# A nanobody against a helix-turn-helix domain protein

A lone histidine, able both to stack and to hydrogen-bond, sat on a strand of our target, a helix-turn-helix DNA binding domain protein from unclassified Zierdtviridae.

The target: MATTAALDARMADLTATADKYGWTVTRMGRMLLCERDGDHIGIDVSASTGTVTTATRERAGSGGYRTALTRCERDDVTGKPVPKLDTVRGWLAERR

The starting binder, a nanobody: QVQLQESGGGLVQSGGSLRLSCAASRNLDIFGYIGWYRQAPGNQRELVASITKNQTFKYVDSVKGRFTISRDIAENTVYLQMNSLNPEDTAVYYCKGIDFYLFRIYFYWGKGTQVTVSS

This is the structural model for those sequences.
Amino acid sequence: MATTAALDARMADLTATADKYGWTVTRMGRMLLCERDGDHIGIDVSASTGTVTTATRERAGSGGYRTALTRCERDDVTGKPVPKLDTVRGWLAERR
Amino acid sequence: QVQLQESGGGLVQSGGSLRLSCAASRNLDIFGYIGWYRQAPGNQRELVASITKNQTFKYVDSVKGRFTISRDIAENTVYLQMNSLNPEDTAVYYCKGIDFYLFRIYFYWGKGTQVTVSS
């Protein structure tokens, strides 16, 4: 089976979530750009597994400050990588 | 590293036209997304128009039919043609490029160009 099926399923799921919360979504291969009121969230998804690998947010008027989920983020309790999908869903769901 | 430079802003009468340019210092085709944004005093920066590599065009409702975004790859330049301007279009206009390369997302902003529309 093509690994792109997992990617496409993830992209559809994230797009639906972003649409629900009023984001304009643009797909660029395995990356999504979500735009809302000058805010941006860029999401990178593994083509082979459909997992979120990195994500970056930049708020309008921030002077260029970015918040990023990288592979280095760890849960303080478990020591395991932070669940990036749930974190991105939280960013998308933030009030305007 | 890539730099974006806006030009073409200025003072124009209501009903007039301006064309903004966003010139890239290097190869424009690295950008999967280029957008024009604007910020009026006291407001947040808002999307005005954007274009992707696959030529999907998006416009905020307040500019539809009046503004046109376009790309000239050979000139490394993105344009915003602004027609039927009104005072509510007064803002600093910014160009934003998003590079989708090597599995990373890079955001690039220009310094902005002032557009002032007199009544």

Every structure and binding outcome here was a computer prediction, with nothing measured. Numbering ran sequentially along each chain, without an antibody scheme. Each trial made replacements in the best binder so far, the reference, beginning with a design that the model could not place confidently.

## 1. A trio in CDR3

Ile98→Arg, Phe100→Gly and Phe107→Tyr appeared to impair predicted binding. All three made CDR3 less oily, but neither binder had a dependable pose, so contacts offered no explanation.

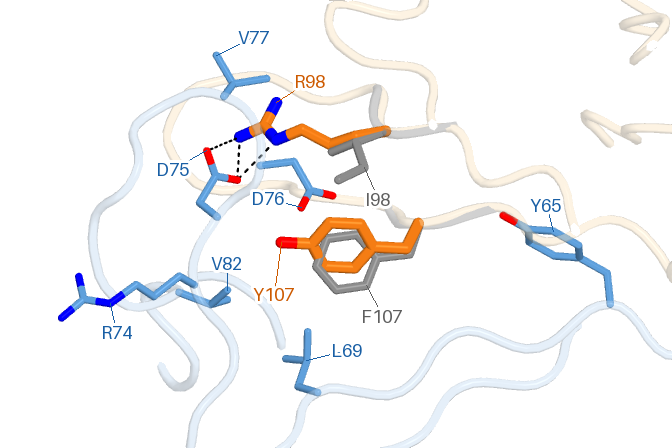
Phe107→Tyr and Ile98→Arg near target Tyr65, Leu69 and Arg74, with the old binder laid onto the new pose, old side chains gray, new ones orange and target residues blue. The close-ups each come from a single predicted structure, whose polar contacts are dashed; only those that persist from model to model count as bonds in the text.

## 2. Hydrophobic side chains in CDR2 and CDR3

With Thr52→Ile, Phe100→Leu and Phe103→Trp, the modelled complex seemed more tightly bound. A credible pose emerged: Ile52 rested on target Thr26, Leu100 lay against target Met28 and Met31, and Trp103 grazed target Arg30, Asp44 and Thr54. Aliphatic side chains plausibly suited the flexible, oily methionines, though no replacement could be credited alone. All three entered the reference.

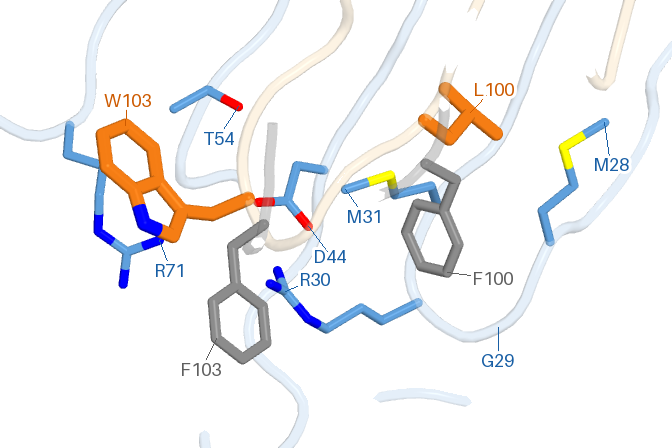
Phe100→Leu and Phe103→Trp beside target Met28, Arg30 and Met31.

## 3. Positions 33 and 98

On this prediction, Tyr33→Leu with Ile98→Asn would make binding much weaker. Binder Tyr33, in CDR1, and Ile98 had both leaned on target Leu33 and His40, and the variant had no reliable placement. Losing a ring while making its partner polar may have undone that shared patch.

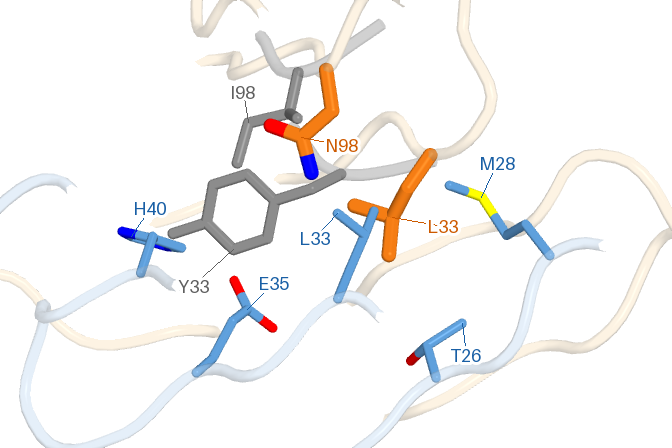
Tyr33→Leu and Ile98→Asn near target Leu33 and His40.

## 4. Positions 98 and 102

Given Ile98→Arg and Leu102→Tyr, the binder was predicted to hold far more loosely. Ile98 had covered target Leu33 and His40, while the backbone of Leu102 had hydrogen-bonded to target Arg30. The pose became uncertain. A charge against leucine was the likelier culprit, since tyrosine could still offer a backbone bond.

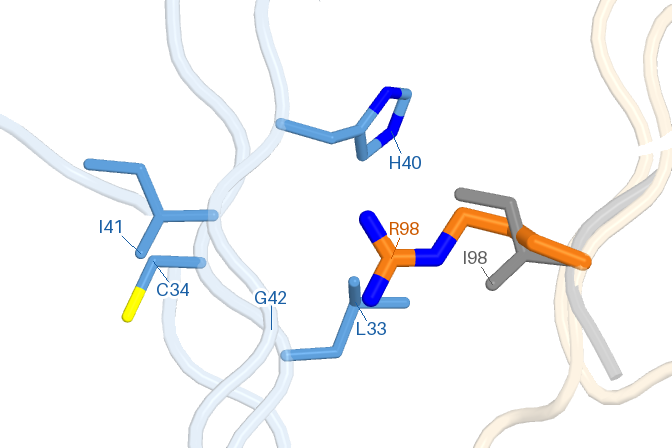
Ile98→Arg near target Leu33 and His40, with the variant laid onto the earlier pose.

## 5. A lysine in CDR1

Gly32→Lys appeared to improve predicted binding greatly. Glycine had brushed target Met28; lysine brushed Met31 too. Meanwhile, binder Lys53 left target Met28, and Leu102 lost its bond to target Arg30. These contacts hardly explained so large a gain, though replacing glycine may have steadied the loop. Lys32 joined the reference.

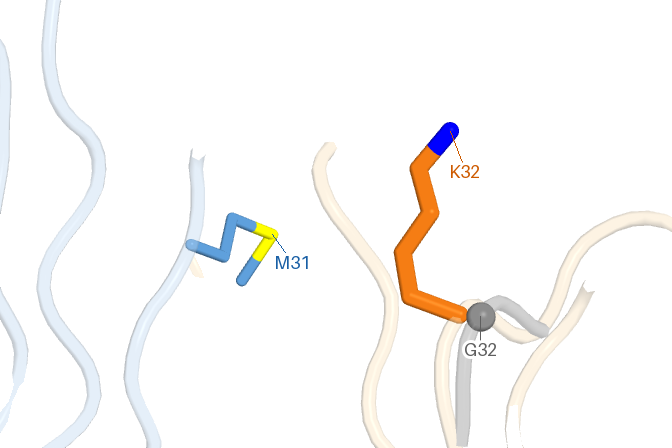
Gly32→Lys beside target Met31, with the old binder laid onto the new pose.

## 6. Positions 103 and 105

With Trp103→Asp and Ile105→Tyr, the modelled complex seemed far more loosely bound and lost its well-defined pose. Trp103 had touched target Arg71 and made a backbone bond to target Thr54. Ile105 had nestled among target Met31, Gly42, Ile43, Thr54 and Thr56, its backbone bonded to the last. Tyrosine may have been too bulky there, though the new charge could also have contributed.

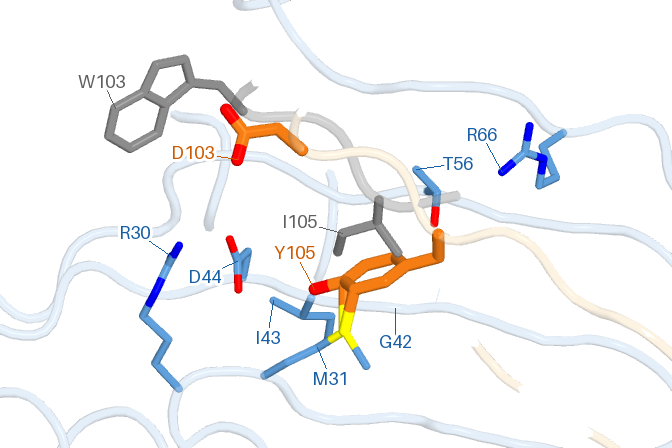
Ile105→Tyr and Trp103→Asp near target Arg30, Met31, Gly42 and Thr56.

## 7. Two glycines

On this prediction, Thr56→Gly with Trp103→Gly would make binding stronger. Binder position 56, in CDR2, made no lasting contact before or after. Gly103 gave up target Arg71 but kept the backbone bond to target Thr54, suggesting that the ring was dispensable. Binder Gln55 gained hydrogen bonds to the backbone of target Arg27 and Gly29, and framework Gln44 reached target Gly38. Perhaps the loops had settled more comfortably. Both glycines were carried forward.

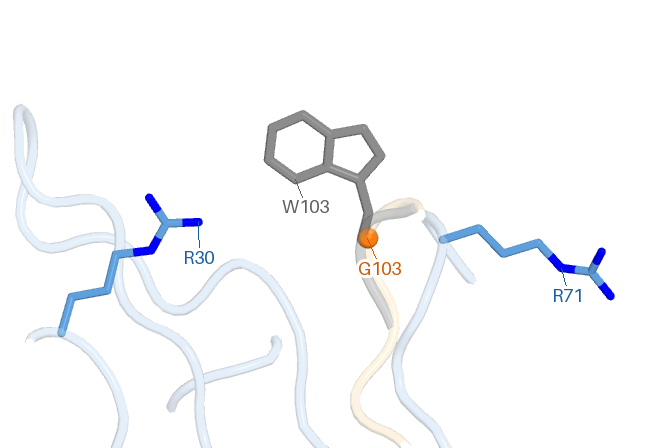
Trp103→Gly near target Arg30 and Arg71.

## 8. A hydroxyl at 107

Carrying Phe107→Tyr alone, the binder was expected to bind far more loosely. The phenylalanine had lain across target His40, Gly42, Thr56 and Glu58, with a backbone bond to target Arg66. One added hydroxyl left the model unsure of the pose. With no side chain, Gly42 probably offered a flat, close-fitting seat ill suited to a longer, more polar ring.

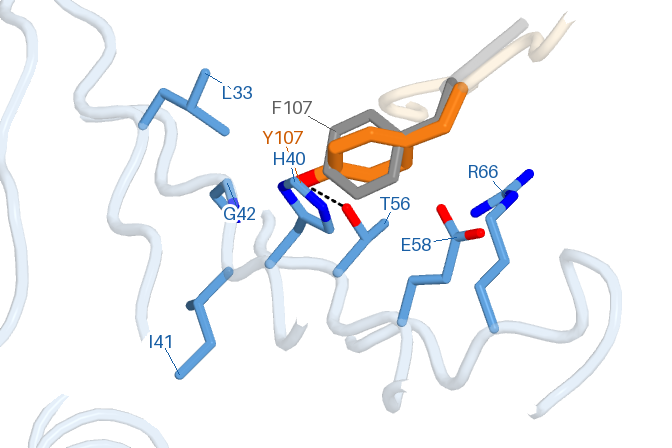
Phe107→Tyr among target His40, Gly42, Thr56 and Glu58.

## 9. Positions 52 and 105

Ile52→Gly with Ile105→Phe appeared to impair predicted binding severely, and no trustworthy pose remained. Ile52 had covered target Thr26 and Met28, and Ile105 had fitted between target Met31, Gly42 and Thr56. Stripping one contact or crowding the other could each have been responsible.

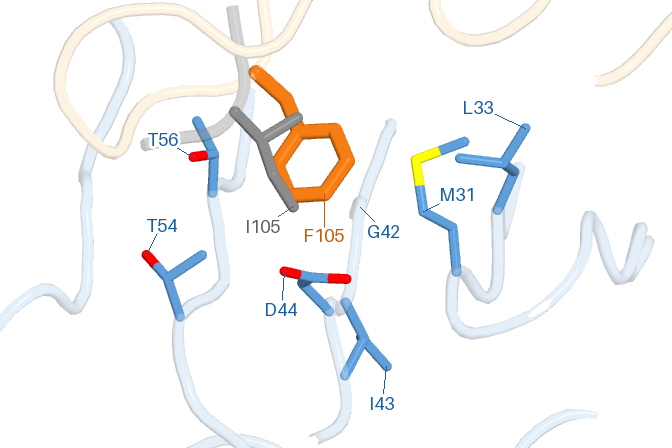
Ile105→Phe near target Met31, Gly42 and Thr56.

## 10. Positions 103 and 107

With Gly103→Arg and Phe107→Tyr, the modelled complex seemed much more loosely bound. This time a pose survived, and Arg103 kept the backbone bond to target Thr54. Tyr107 hydrogen-bonded to the backbone of target Gly42 and Thr56, but lost the ring's contact with His40 and the bond to Arg66. Binder Ile98 also left target Met28, and Gln44 left target Gly38. The new hydrogen bonds apparently did not repay the disturbed fit.

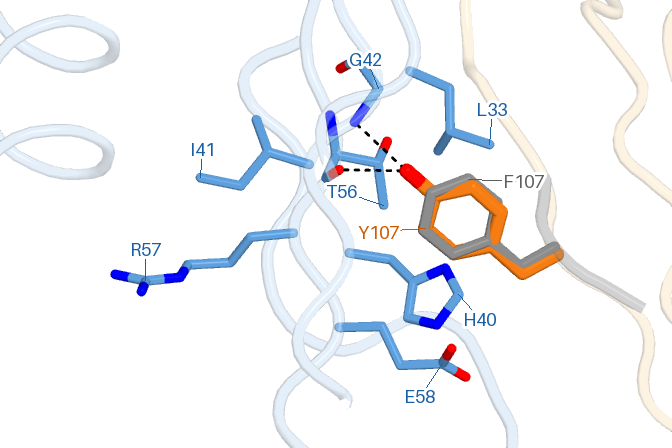
Phe107→Tyr beside target Gly42, Thr56 and Glu58.

## 11. Positions 33 and 52

On this prediction, Tyr33→Ser with Ile52→Leu would make binding about the same. Tyr33 had spanned target Thr26, Met28 and Leu33, whereas serine only skimmed Met28. Leu52 kept isoleucine's contacts with target Thr26 and Met28. Binder Gln55 gained target Met28 and Phe107 gained target Leu33, perhaps compensating for the missing ring and for contacts lost along CDR3. The reference stayed unchanged.

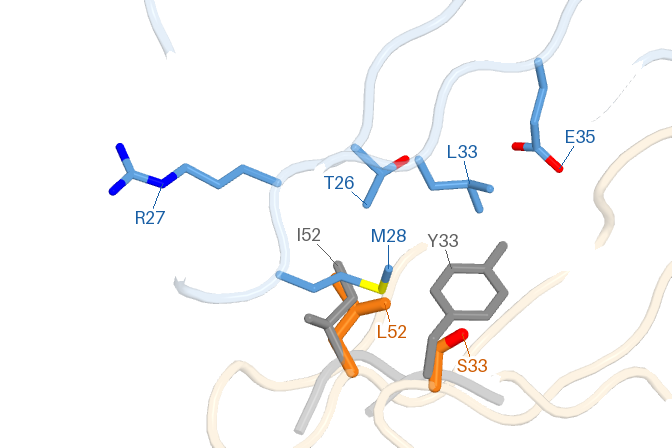
Ile52→Leu and Tyr33→Ser near target Thr26, Met28 and Leu33.

## 12. Along CDR3

Given Lys96→Glu, Ile105→Val and Phe107→Leu, the binder was predicted to hold far more loosely, with no convincing pose. Lys96 had hydrogen-bonded to target His40, while Ile105 and Phe107 had covered the strands around target Gly42 and Thr56. Smaller side chains may have underfilled that surface, but the charge reversal could not be separated from them.

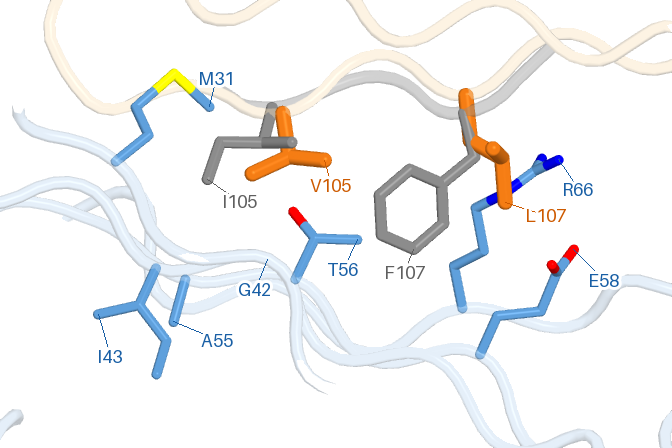
Ile105→Val and Phe107→Leu near target Gly42 and Thr56, with the variant laid onto the earlier pose.

## 13. Positions 55, 100 and 103

Gln55→Thr, Leu100→Tyr and Gly103→Leu appeared to impair predicted binding. The shorter Thr55 lost glutamine's bonds to the backbone of target Arg27 and Gly29. Tyr100 kept target Met31, added Met28 and turned a contact with Asp44 into a hydrogen bond, but Leu103 lacked the backbone bond to target Thr54. The pose shifted, costing framework Tyr37 its bond to target Glu35. The losses seemingly outweighed the gains.

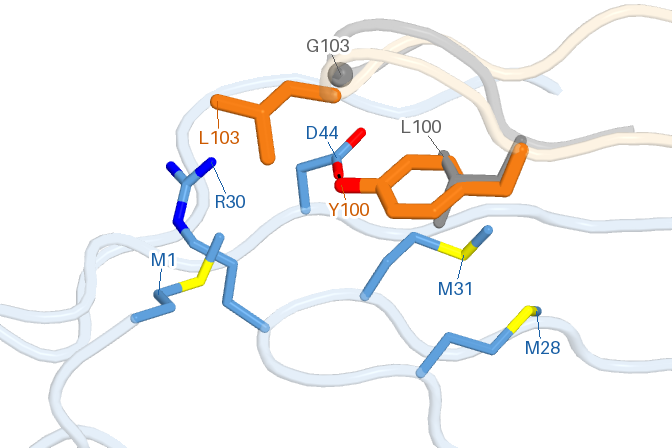
Leu100→Tyr and Gly103→Leu near target Met28, Met31 and Asp44, with the old binder laid onto the new pose.

## 14. An aspartate in CDR1

With Tyr33→Asp, the modelled complex seemed far more loosely bound. Aspartate only grazed target Met28 and Leu33, where tyrosine had rested firmly. Binder Leu100 also lost target Met31, and Phe107 lost target Gly42. Since serine had been tolerated here, albeit alongside Leu52, the likelier problem was negative charge beside an oily patch and target Glu35.

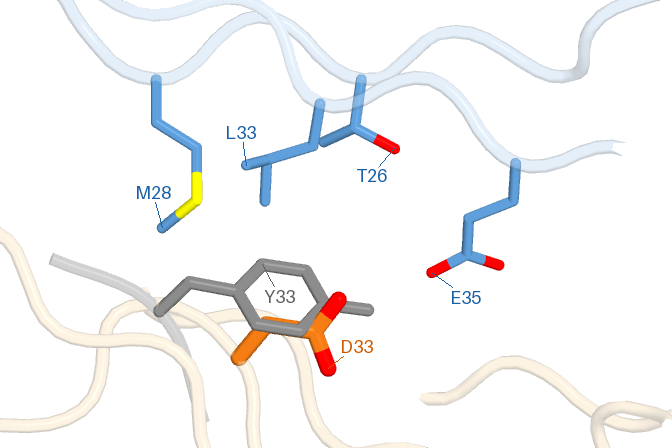
Tyr33→Asp near target Met28, Leu33 and Glu35.

## 15. Positions 98 and 107

On this prediction, Ile98→Lys with Phe107→Tyr would make binding much weaker. Ile98 had bridged target Met28 and Leu33, and Phe107 had lain over target Gly42; the variant could not be placed with confidence. Tyr107 had been costly by itself, so the lysine's share remained unknown.

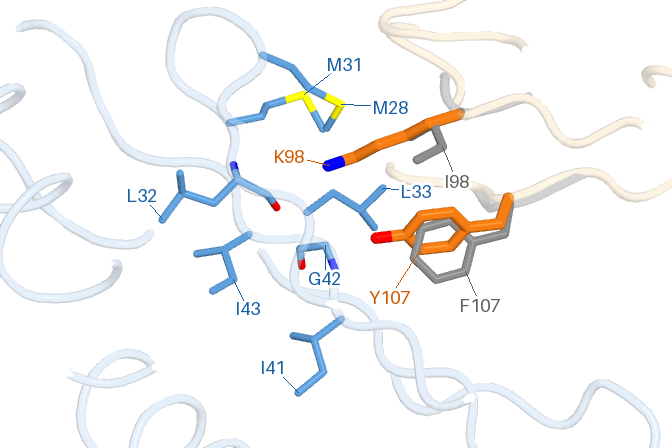
Phe107→Tyr and Ile98→Lys near target Met28, Leu33 and Gly42, with the variant laid onto the earlier pose.

## 16. Polar side chains at 105 and 107

Carrying Ile105→Asn and Phe107→Thr, the binder was expected to bind far more loosely, and its pose became unreliable. Both original side chains had shielded target Gly42 and Thr56. Small polar substitutes presumably covered less and were harder to draw out of water.

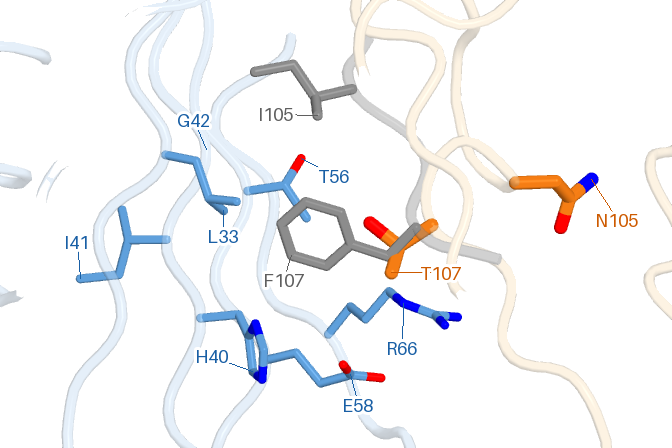
Ile105→Asn and Phe107→Thr near target His40, Gly42 and Thr56, with the variant laid onto the earlier pose.

## 17. An aspartate in CDR2

Asn54→Asp appeared to leave predicted binding essentially unchanged. Neither side chain touched the target consistently, which probably explained why the charge mattered so little. The replacement was not kept.

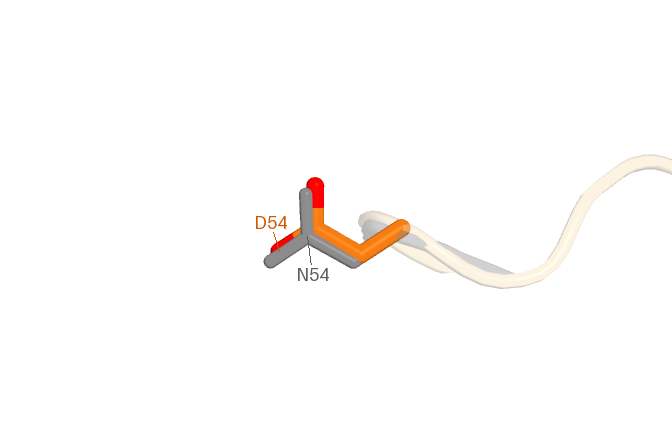
Asn54→Asp, with no target residue close enough to be drawn.

## What this target wanted

The best design came from trial 7, combining Gly32→Lys, Thr52→Ile, Thr56→Gly, Phe100→Leu and Phe103→Gly. It had a confident modelled interface and was predicted to bind far better than the start.

Its sequence: QVQLQESGGGLVQSGGSLRLSCAASRNLDIFKYIGWYRQAPGNQRELVASIIKNQGFKYVDSVKGRFTISRDIAENTVYLQMNSLNPEDTAVYYCKGIDLYLGRIYFYWGKGTQVTVSS

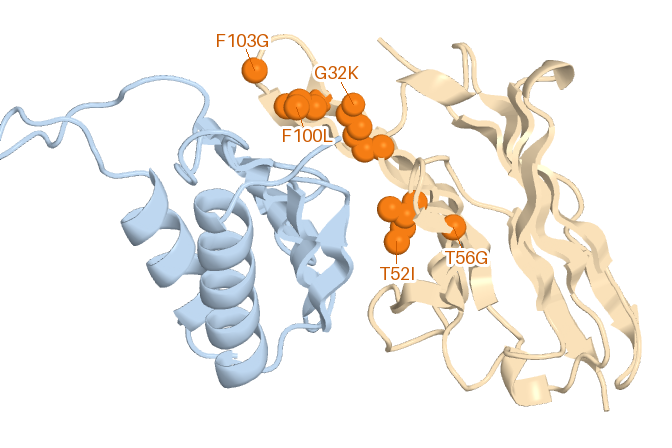
The final complex, with the target pale blue, the binder pale orange and side chains differing from the start as orange spheres.

The predictions favored hydrophobic cover for the target's strands. Binder Ile105 and Phe107 lay around target Gly42 and Thr56, each adding a backbone hydrogen bond. Ile98, Leu100 and isoleucine or leucine at 52 covered the patch formed by target Thr26, Met28, Met31 and Leu33. Tyr33 joined them, though serine passed in combination with Leu52.

Around that core, the predictions favored lysine at binder position 32 and, as a pair, glycines at 56 and 103. The best design also held hydrogen bonds from Gln55 to the target backbone, Tyr37 to target Glu35, Lys96 to target His40 and Trp109 to target Glu58.

The clearest things to avoid were tyrosine at binder position 107 and aspartate at 33, each costly alone. Polar or charged residues at 98 and any departure from isoleucine at 105 also accompanied predicted losses, though always alongside other replacements.